The target was a TIGR04282 family arsenosugar biosynthesis glycosyltransferase from an uncultured Pseudoteredinibacter species.

Target sequence: MSKQNQRLLIQFAKWPELGQVKTRMQPHLNVQQSKALHSNLLRFCAGRLYQPQRWQSQLCLAGRSFDPQRDREKVLSELDIQQALQCATQGEGDLGARMKLAAELGLASNKSVVIVGSDCPFIDPSYIEDAFEQLESSSEVVVGPAFDGGYVLIGLASSAVLSVVFDNMPWSQSHLFEKTLAELQNQKVSYSILNRLNDIDRPEDLILLDDVAEAAAWY

Starting binder sequence: MRRKDLPAVVDGYYYDEKRGRPRPIMLVIFKEDDDNYEVRFFDYEQPRSVARPGSRATREELEALLRAAERRGGPYVLGPENIERLRRLLER

Computed backbone of the complex, before any changes:
Amino acid sequence: MSKQNQRLLIQFAKWPELGQVKTRMQPHLNVQQSKALHSNLLRFCAGRLYQPQRWQSQLCLAGRSFDPQRDREKVLSELDIQQALQCATQGEGDLGARMKLAAELGLASNKSVVIVGSDCPFIDPSYIEDAFEQLESSSEVVVGPAFDGGYVLIGLASSAVLSVVFDNMPWSQSHLFEKTLAELQNQKVSYSILNRLNDIDRPEDLILLDDVAEAAAWY
Amino acid sequence: MRRKDLPAVVDGYYYDEKRGRPRPIMLVIFKEDDDNYEVRFFDYEQPRSVARPGSRATREELEALLRAAERRGGPYVLGPENIERLRRLLER
Repeated sequence: MSKQNQRLLIQFAKWPELGQVKTRMQPHLNVQQSKALHSNLLRFCAGRLYQPQRWQSQLCLAGRSFDPQRDREKVLSELDIQQALQCATQGEGDLGARMKLAAELGLASNKSVVIVGSDCPFIDPSYIEDAFEQLESSSEVVVGPAFDGGYVLIGLASSAVLSVVFDNMPWSQSHLFEKTLAELQNQKVSYSILNRLNDIDRPEDLILLDDVAEAAAWY
Repeated sequence: MRRKDLPAVVDGYYYDEKRGRPRPIMLVIFKEDDDNYEVRFFDYEQPRSVARPGSRATREELEALLRAAERRGGPYVLGPENIERLRRLLER
């Protein structure tokens, strides 16, 4: 059985609605620039991480209702995404509930699931490969920490650990990563930690895009 | 779980004794009680390993690490923010 049939990469994103994305960039960027930045980051992450010989790829969207099977090509076309990604919707609840459902559904058909956001252009295919390799060898959970105290990546090898990782977490708070590690430790869940990466969320983060050649026209 | 029960996550560098070259590392430090801690060590110049059962450390050992880092006396090289995180852990 090939590794790509056992591996699912899920990219989480909000639908790029004007005024609803990258709002912490205001007033440094206007609302049109923020939508453009979000859309370009979404597209860049999707394209860069699309490795169909290494893993299946899914774009899991919030903020718009659609039928993932019937509407897949329309959704990808509207987002100007050339890659043949699977599509899904995030569902109800807080971020933890939405990631838990996505991971649960993914693990029903795969041995491991990796969830990433759309705000980190520094995640590359080798970072994703490292995550899957850890999940396949000896880790039930893999975490890719962010500098803001959250994470850019969370990987799961078992549905048994989903409540430990996703229930009752301080989403959007600076101690999310520390709390996640505490719960994994307390429940004796095996885990590994990848390199810390920056995401792009605030005006001061824009200087980081100087290291991304493609970013010259993103906003 | 209470905020005081959260681990300290300390980024820094570790000197290789034989070469004196710094390696980027992360320490994850869990407080067990007033005098005892569990420390997990991650080395980012090597293939990443699973977190293994931690090494035990005493308060005295971590205080010595903190003092050495403040003096830049090695083997751990920590920036000011990470020194403060370690200091706050020991104060809890």

No experiment stands behind these structures or binding outcomes; all are computed predictions.

The first trial was L6F+Y44F, and according to the structural model, it greatly decreased binding. The binder's loop residue Leu6 had rested against target His175, Glu178 and Lys179, whereas phenylalanine found no stable contact. On the third strand, Phe44 kept tyrosine's contacts with target Leu194 and Asn195 and also reached Ile193. That made the loop mutation the likelier culprit, and the starting design remained the baseline.

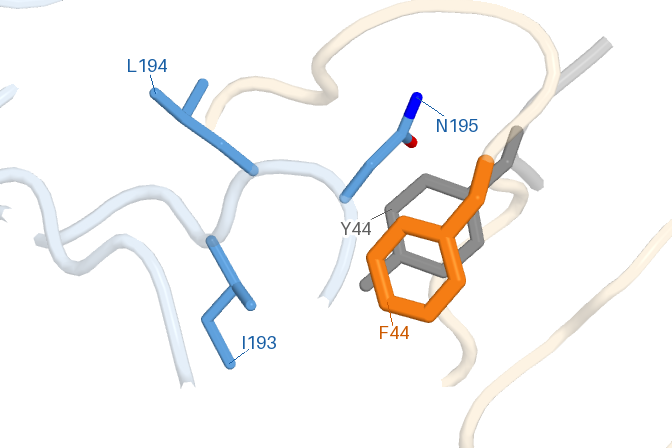
Y44F is shown beside target Ile193, Leu194 and Asn195, with the old side chain gray, the new one orange and target residues blue. Here and below, any dashes link polar atoms that lie close in one sampled model; the text counts only contacts that most of the models share.

Next came D11L+V50A, predicted to be probably a much worse binder. Asp11, on the binder's first strand, had formed a salt bridge with target Arg196, which leucine cannot do. Alanine shortened Val50, on the fourth strand, which had touched target Ser138. The variant could not be placed reliably on the target, so those explanations were only guesses, and we kept the baseline.

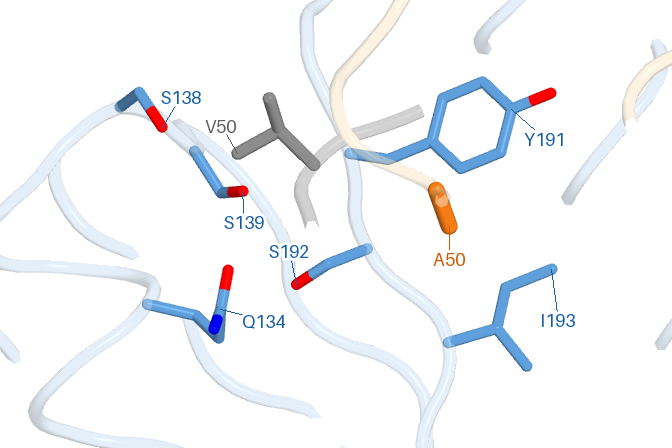
V50A is laid onto the baseline pose near target Gln134, Ser138 and Tyr191.

With L6Y+F30M, the binder's affinity was expected to fall steeply. Phe30, on the second strand, had lain against target Leu181 and Gln185. Methionine replaced its rigid ring with a flexible chain, while tyrosine put another bulky aromatic in place of Leu6. No trustworthy arrangement emerged to show which mattered, and neither was kept.

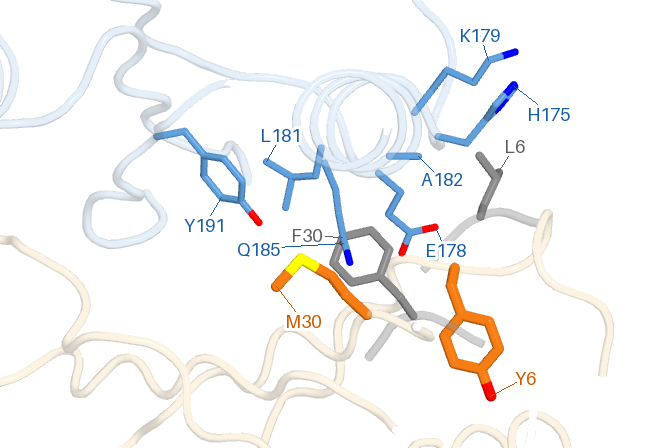
L6Y and F30M appear with target His175, Glu178, Lys179, Leu181 and Gln185.

In the model, D11T+Y44Q sharply decreased binding. The binder's Thr11 still touched target Arg196 but had no charge for a salt bridge. Gln44 only grazed target Asn195 and Arg196, giving up tyrosine's contact with Leu194. Losing both a charge pair and a broad ring plausibly explained the drop, and the baseline stood.

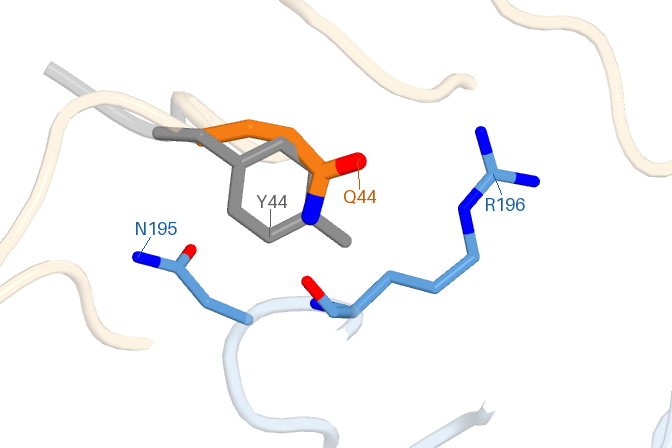
Y44Q is shown near target Asn195 and Arg196, with the old binder laid onto the new pose.

The prediction for P7D+D11E was probably a far weaker binder. Pro7, in the binder's opening loop, had sat against target Glu178 and Ala182, so aspartate risked repelling that glutamate as well as loosening the loop. Glu11 preserved the negative charge but lengthened its reach. The complex was too uncertain to test either idea, and we dropped the pair.

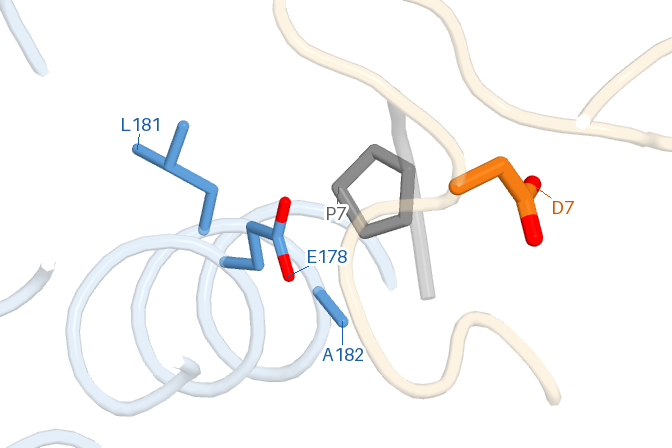
P7D is laid onto the baseline pose near target Glu178, Leu181 and Ala182.

If the binder carried F30N+V50I, its predicted affinity fell a long way. Asparagine offered a small polar group where phenylalanine had covered target Leu181, and isoleucine added bulk near target Ser138. Again there was no dependable pose from which to read new contacts, and the baseline was unchanged.

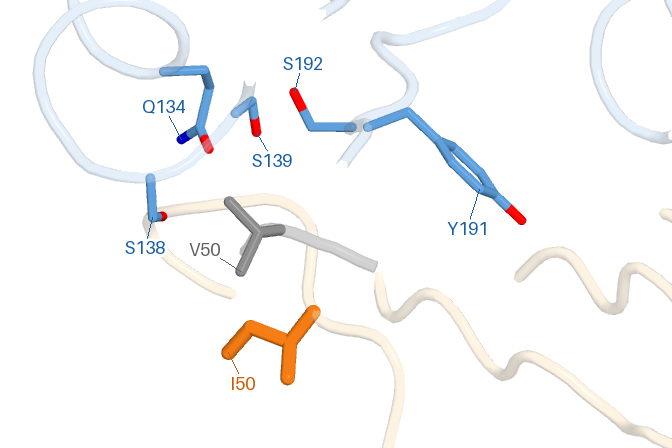
V50I is laid onto the baseline pose near target Gln134, Ser138 and Tyr191.

According to the model, R40H+Y44F increased binding. Arg40, on the binder's third strand, had hydrogen-bonded to target Gln185 and leaned on Tyr191. Histidine gave up the Gln185 bond but both touched and hydrogen-bonded to Tyr191, a job suited to a compact polar ring. Phe44 again reached target Ile193, while binder Phe42 gained contact with Tyr191 and binder Met26 with Phe177.

Neither mutation could take sole credit, although Y44F now looked tolerable, which deepened the suspicion around L6F. This pair became the new baseline.

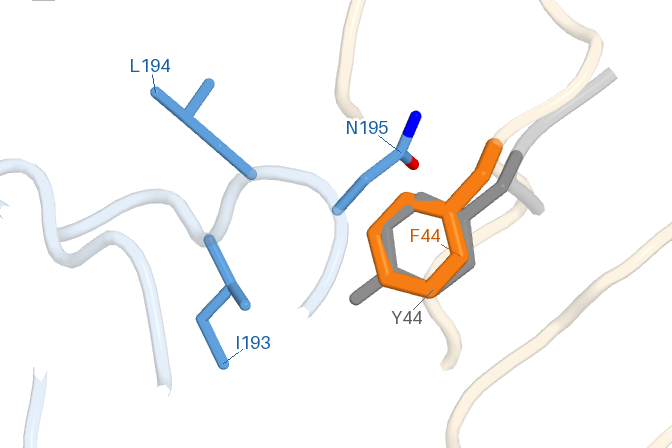
Y44F is shown against target Ile193, Leu194 and Asn195.

V28M+F30L came out of the prediction as probably a much poorer binder. On the binder's second strand, Met28 kept valine's contact with target Leu181 and extended to Gln185, but Leu30 had no lasting hold on either. Binder Glu38 also lost its hydrogen bond to target Gln185, and His40 switched its bond from Tyr191 to Gln185. A longer neighbour apparently could not replace the ring, so the baseline stayed.

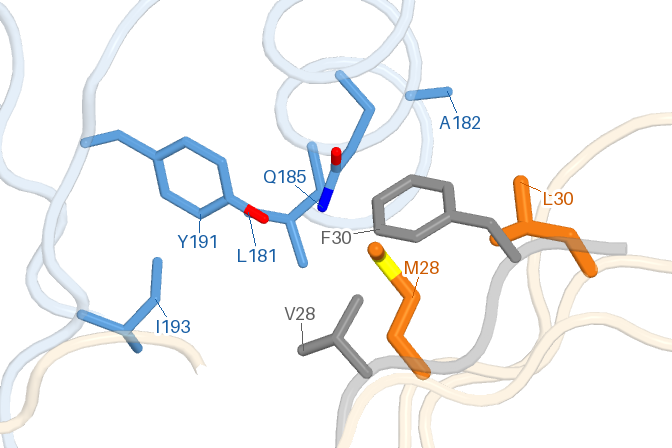
V28M and F30L are shown with target Leu181, Gln185 and Tyr191.

With F41Q+P47G in the binder, affinity was predicted to rise. Neither position had held a consistent target contact. Gln41, on the third strand, still had none, and Gly47, in the following loop, merely brushed target Asp130.

The gains appeared at binder Ser49, whose backbone now hydrogen-bonded to target Asp130 and Gln134, and which also settled against Leu194. Replacing rigid proline with glycine may have let this segment fit more closely, though Gln41 could have contributed. Both mutations joined the baseline.

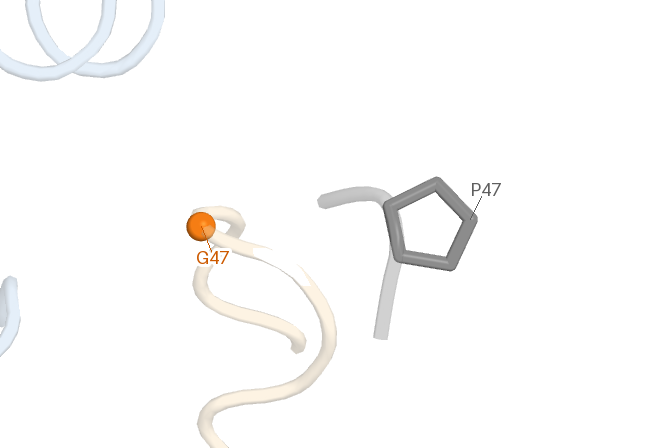
P47G is shown with the old binder laid onto the new pose and no target residue close enough to draw.

The model had V28T+G47Y decreasing binding substantially. The binder's Thr28 still touched target Leu181, but brought a hydroxyl to a hydrophobic contact. Tyr47 only skimmed target Asp130, Leu194 and Asn195, and removed glycine's flexibility. Either might have shifted the fit, since binder His40 lost its grip on target Tyr191. We retained neither.

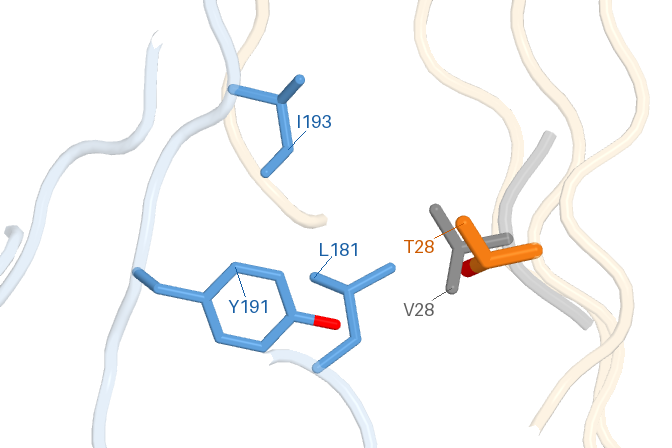
V28T is shown near target Leu181, Tyr191 and Ile193.

F44Y+S49G was computed to be probably a worse binder. Restoring the hydroxyl at binder position 44 preserved its contacts and added a hydrogen bond to the backbone of target Ile193. Ser49, however, had itself bonded to that residue's backbone, and Gly49 lost this link along with those to target Asp130, Gln134 and Leu194. The serine's network seemed worth more than the new bond, and the baseline held.

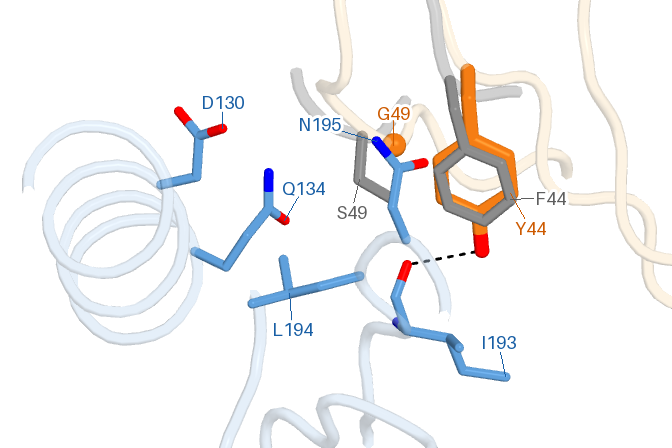
F44Y and S49G appear with target Asp130, Gln134, Ile193, Leu194 and Asn195.

Given R2M+F30Y, the binder was expected to lose affinity. Its position 2 made no regular target contact before or after. Tyr30 kept phenylalanine's contacts and added hydrogen bonds to target Tyr191 and the backbone of Leu181. These contacts did not explain the decline, a reminder that extra hydrogen bonds need not improve a design. The pair was set aside.

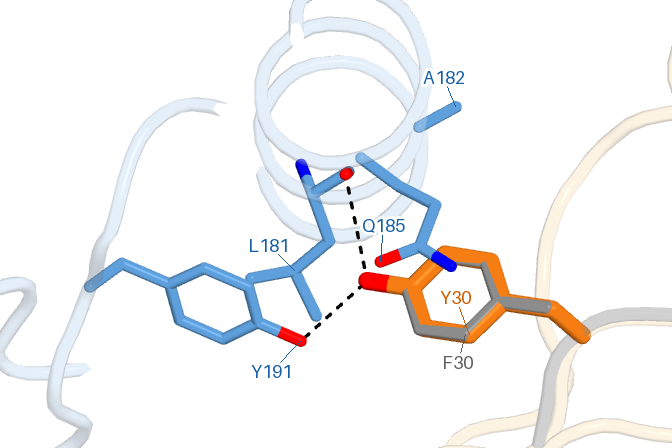
F30Y is shown with target Leu181, Ala182, Gln185 and Tyr191.

By the structural prediction, F42I+S49Y greatly weakened binding. The binder's Phe42 had spanned target Tyr191, Ser192 and Ile193, but isoleucine reached only Ile193. Tyr49 kept none of serine's interactions, perhaps being too large for the space. Binder His40 also let go of target Tyr191, and binder Arg48 lost the salt bridge it had by then formed with target Glu133. We stayed with the baseline.

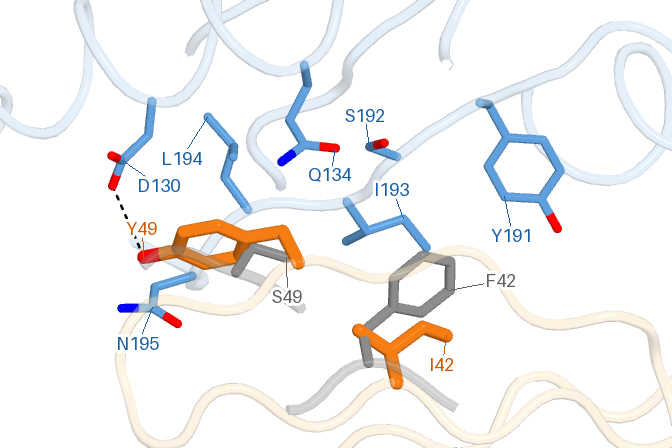
F42I and S49Y appear with target Asp130, Gln134 and Tyr191 through Asn195.

The forecast for E38R+R48D was probably a far worse binder. Both mutations reversed a charge. The binder's Arg38 lost glutamate's hydrogen bond to target Gln185, and Asp48 lost the salt bridge to target Glu133, whose acidic surroundings would be expected to repel it. Binder Ser49 and Ala51 formed backbone pairings with target Ile193 and Tyr191, but evidently these did not compensate. Neither mutation went forward.

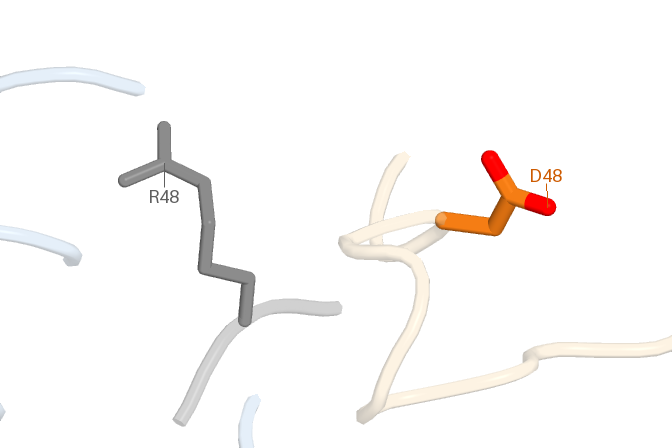
R48D is shown with the old binder laid onto the new pose and no target residue within drawing range.

If the binder took on E38L+F44L, its modelled affinity dropped sharply. Leu38 could not hydrogen-bond to target Gln185 and hardly met it. Leu44 made only glancing contact with target Ile193, Leu194 and Asn195, suggesting that a hydrophobic side chain needed a ring's breadth to cover this stretch. The baseline remained.

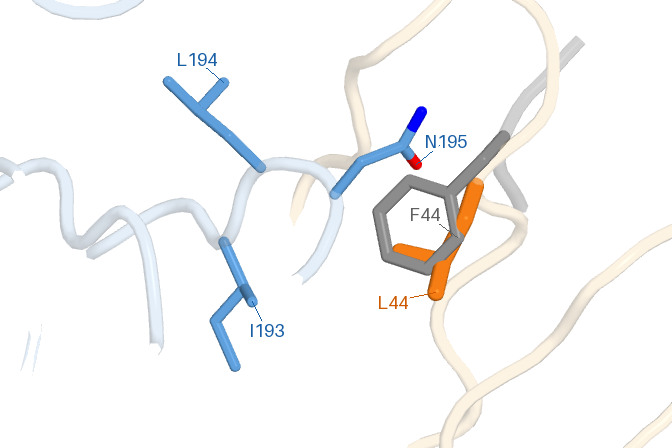
F44L is shown beside target Ile193, Leu194 and Asn195.

According to the model, F42L+F44Y decreased binding by a wide margin. The binder's Leu42, like isoleucine before it, touched only target Ile193, and binder His40 again lost target Tyr191. Tyr44 hydrogen-bonded to the backbone of target Ile193 but no longer nestled against that residue. The repeated pattern suggested that Phe42 helped support the neighbouring histidine's contact, and this pair was not kept either.

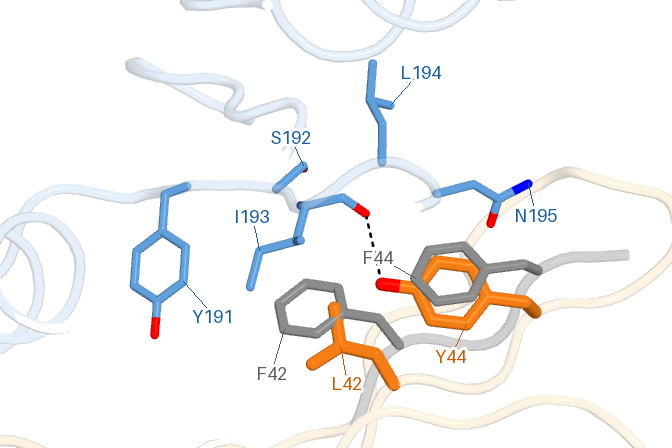
F42L and F44Y appear with target Tyr191 through Asn195.

The best design overall therefore carried R40H+F41Q+Y44F+P47G. It was predicted to bind far better than the start, with a confidently modelled interface.

Final binder sequence: MRRKDLPAVVDGYYYDEKRGRPRPIMLVIFKEDDDNYEVHQFDFEQGRSVARPGSRATREELEALLRAAERRGGPYVLGPENIERLRRLLER

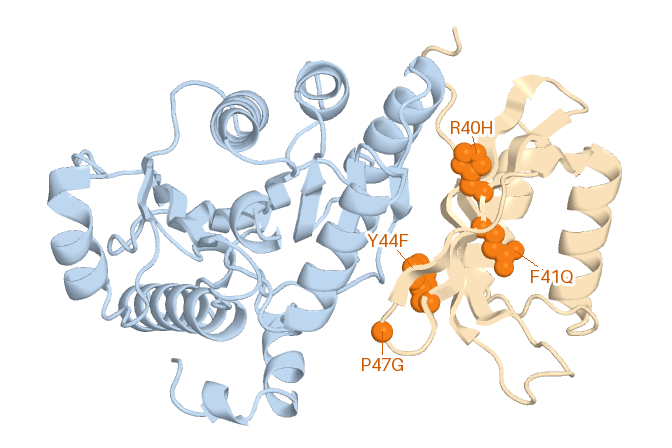
The whole final complex is shown with the target pale blue, the binder pale orange and side chains that differ from the start as orange spheres.

So what did this target want? Mutations always came in pairs, so preferences at single positions were inferences. The predictions favored rings along the binder's third strand, covering target Tyr191 through Asn195: histidine at 40 for packing and hydrogen bonding, and phenylalanine at 42 and 44. Against the target surface from His175 to Gln185, they favored keeping the binder's hydrophobic Leu6, Pro7, Val9, Met26, Val28 and Phe30.

Around that core, they favored binder Asp11 facing target Arg196, Glu38 accepting a hydrogen bond from target Gln185, and Arg48 facing target Glu133. A small hydrogen-bonding serine suited binder position 49, with flexible Gly47 nearby and Gln41 off the interface. Binder Arg85 remained near target Arg196, a possible repulsion that went untested.

The predictions argued against trading the rings at 30, 42 or 44 for non-aromatic side chains, putting bulky aromatics at 6, 47 or 49, and removing or reversing the charges at 11, 38 or 48. They favored preserving this whole network over adding a hydrogen bond at any one spot.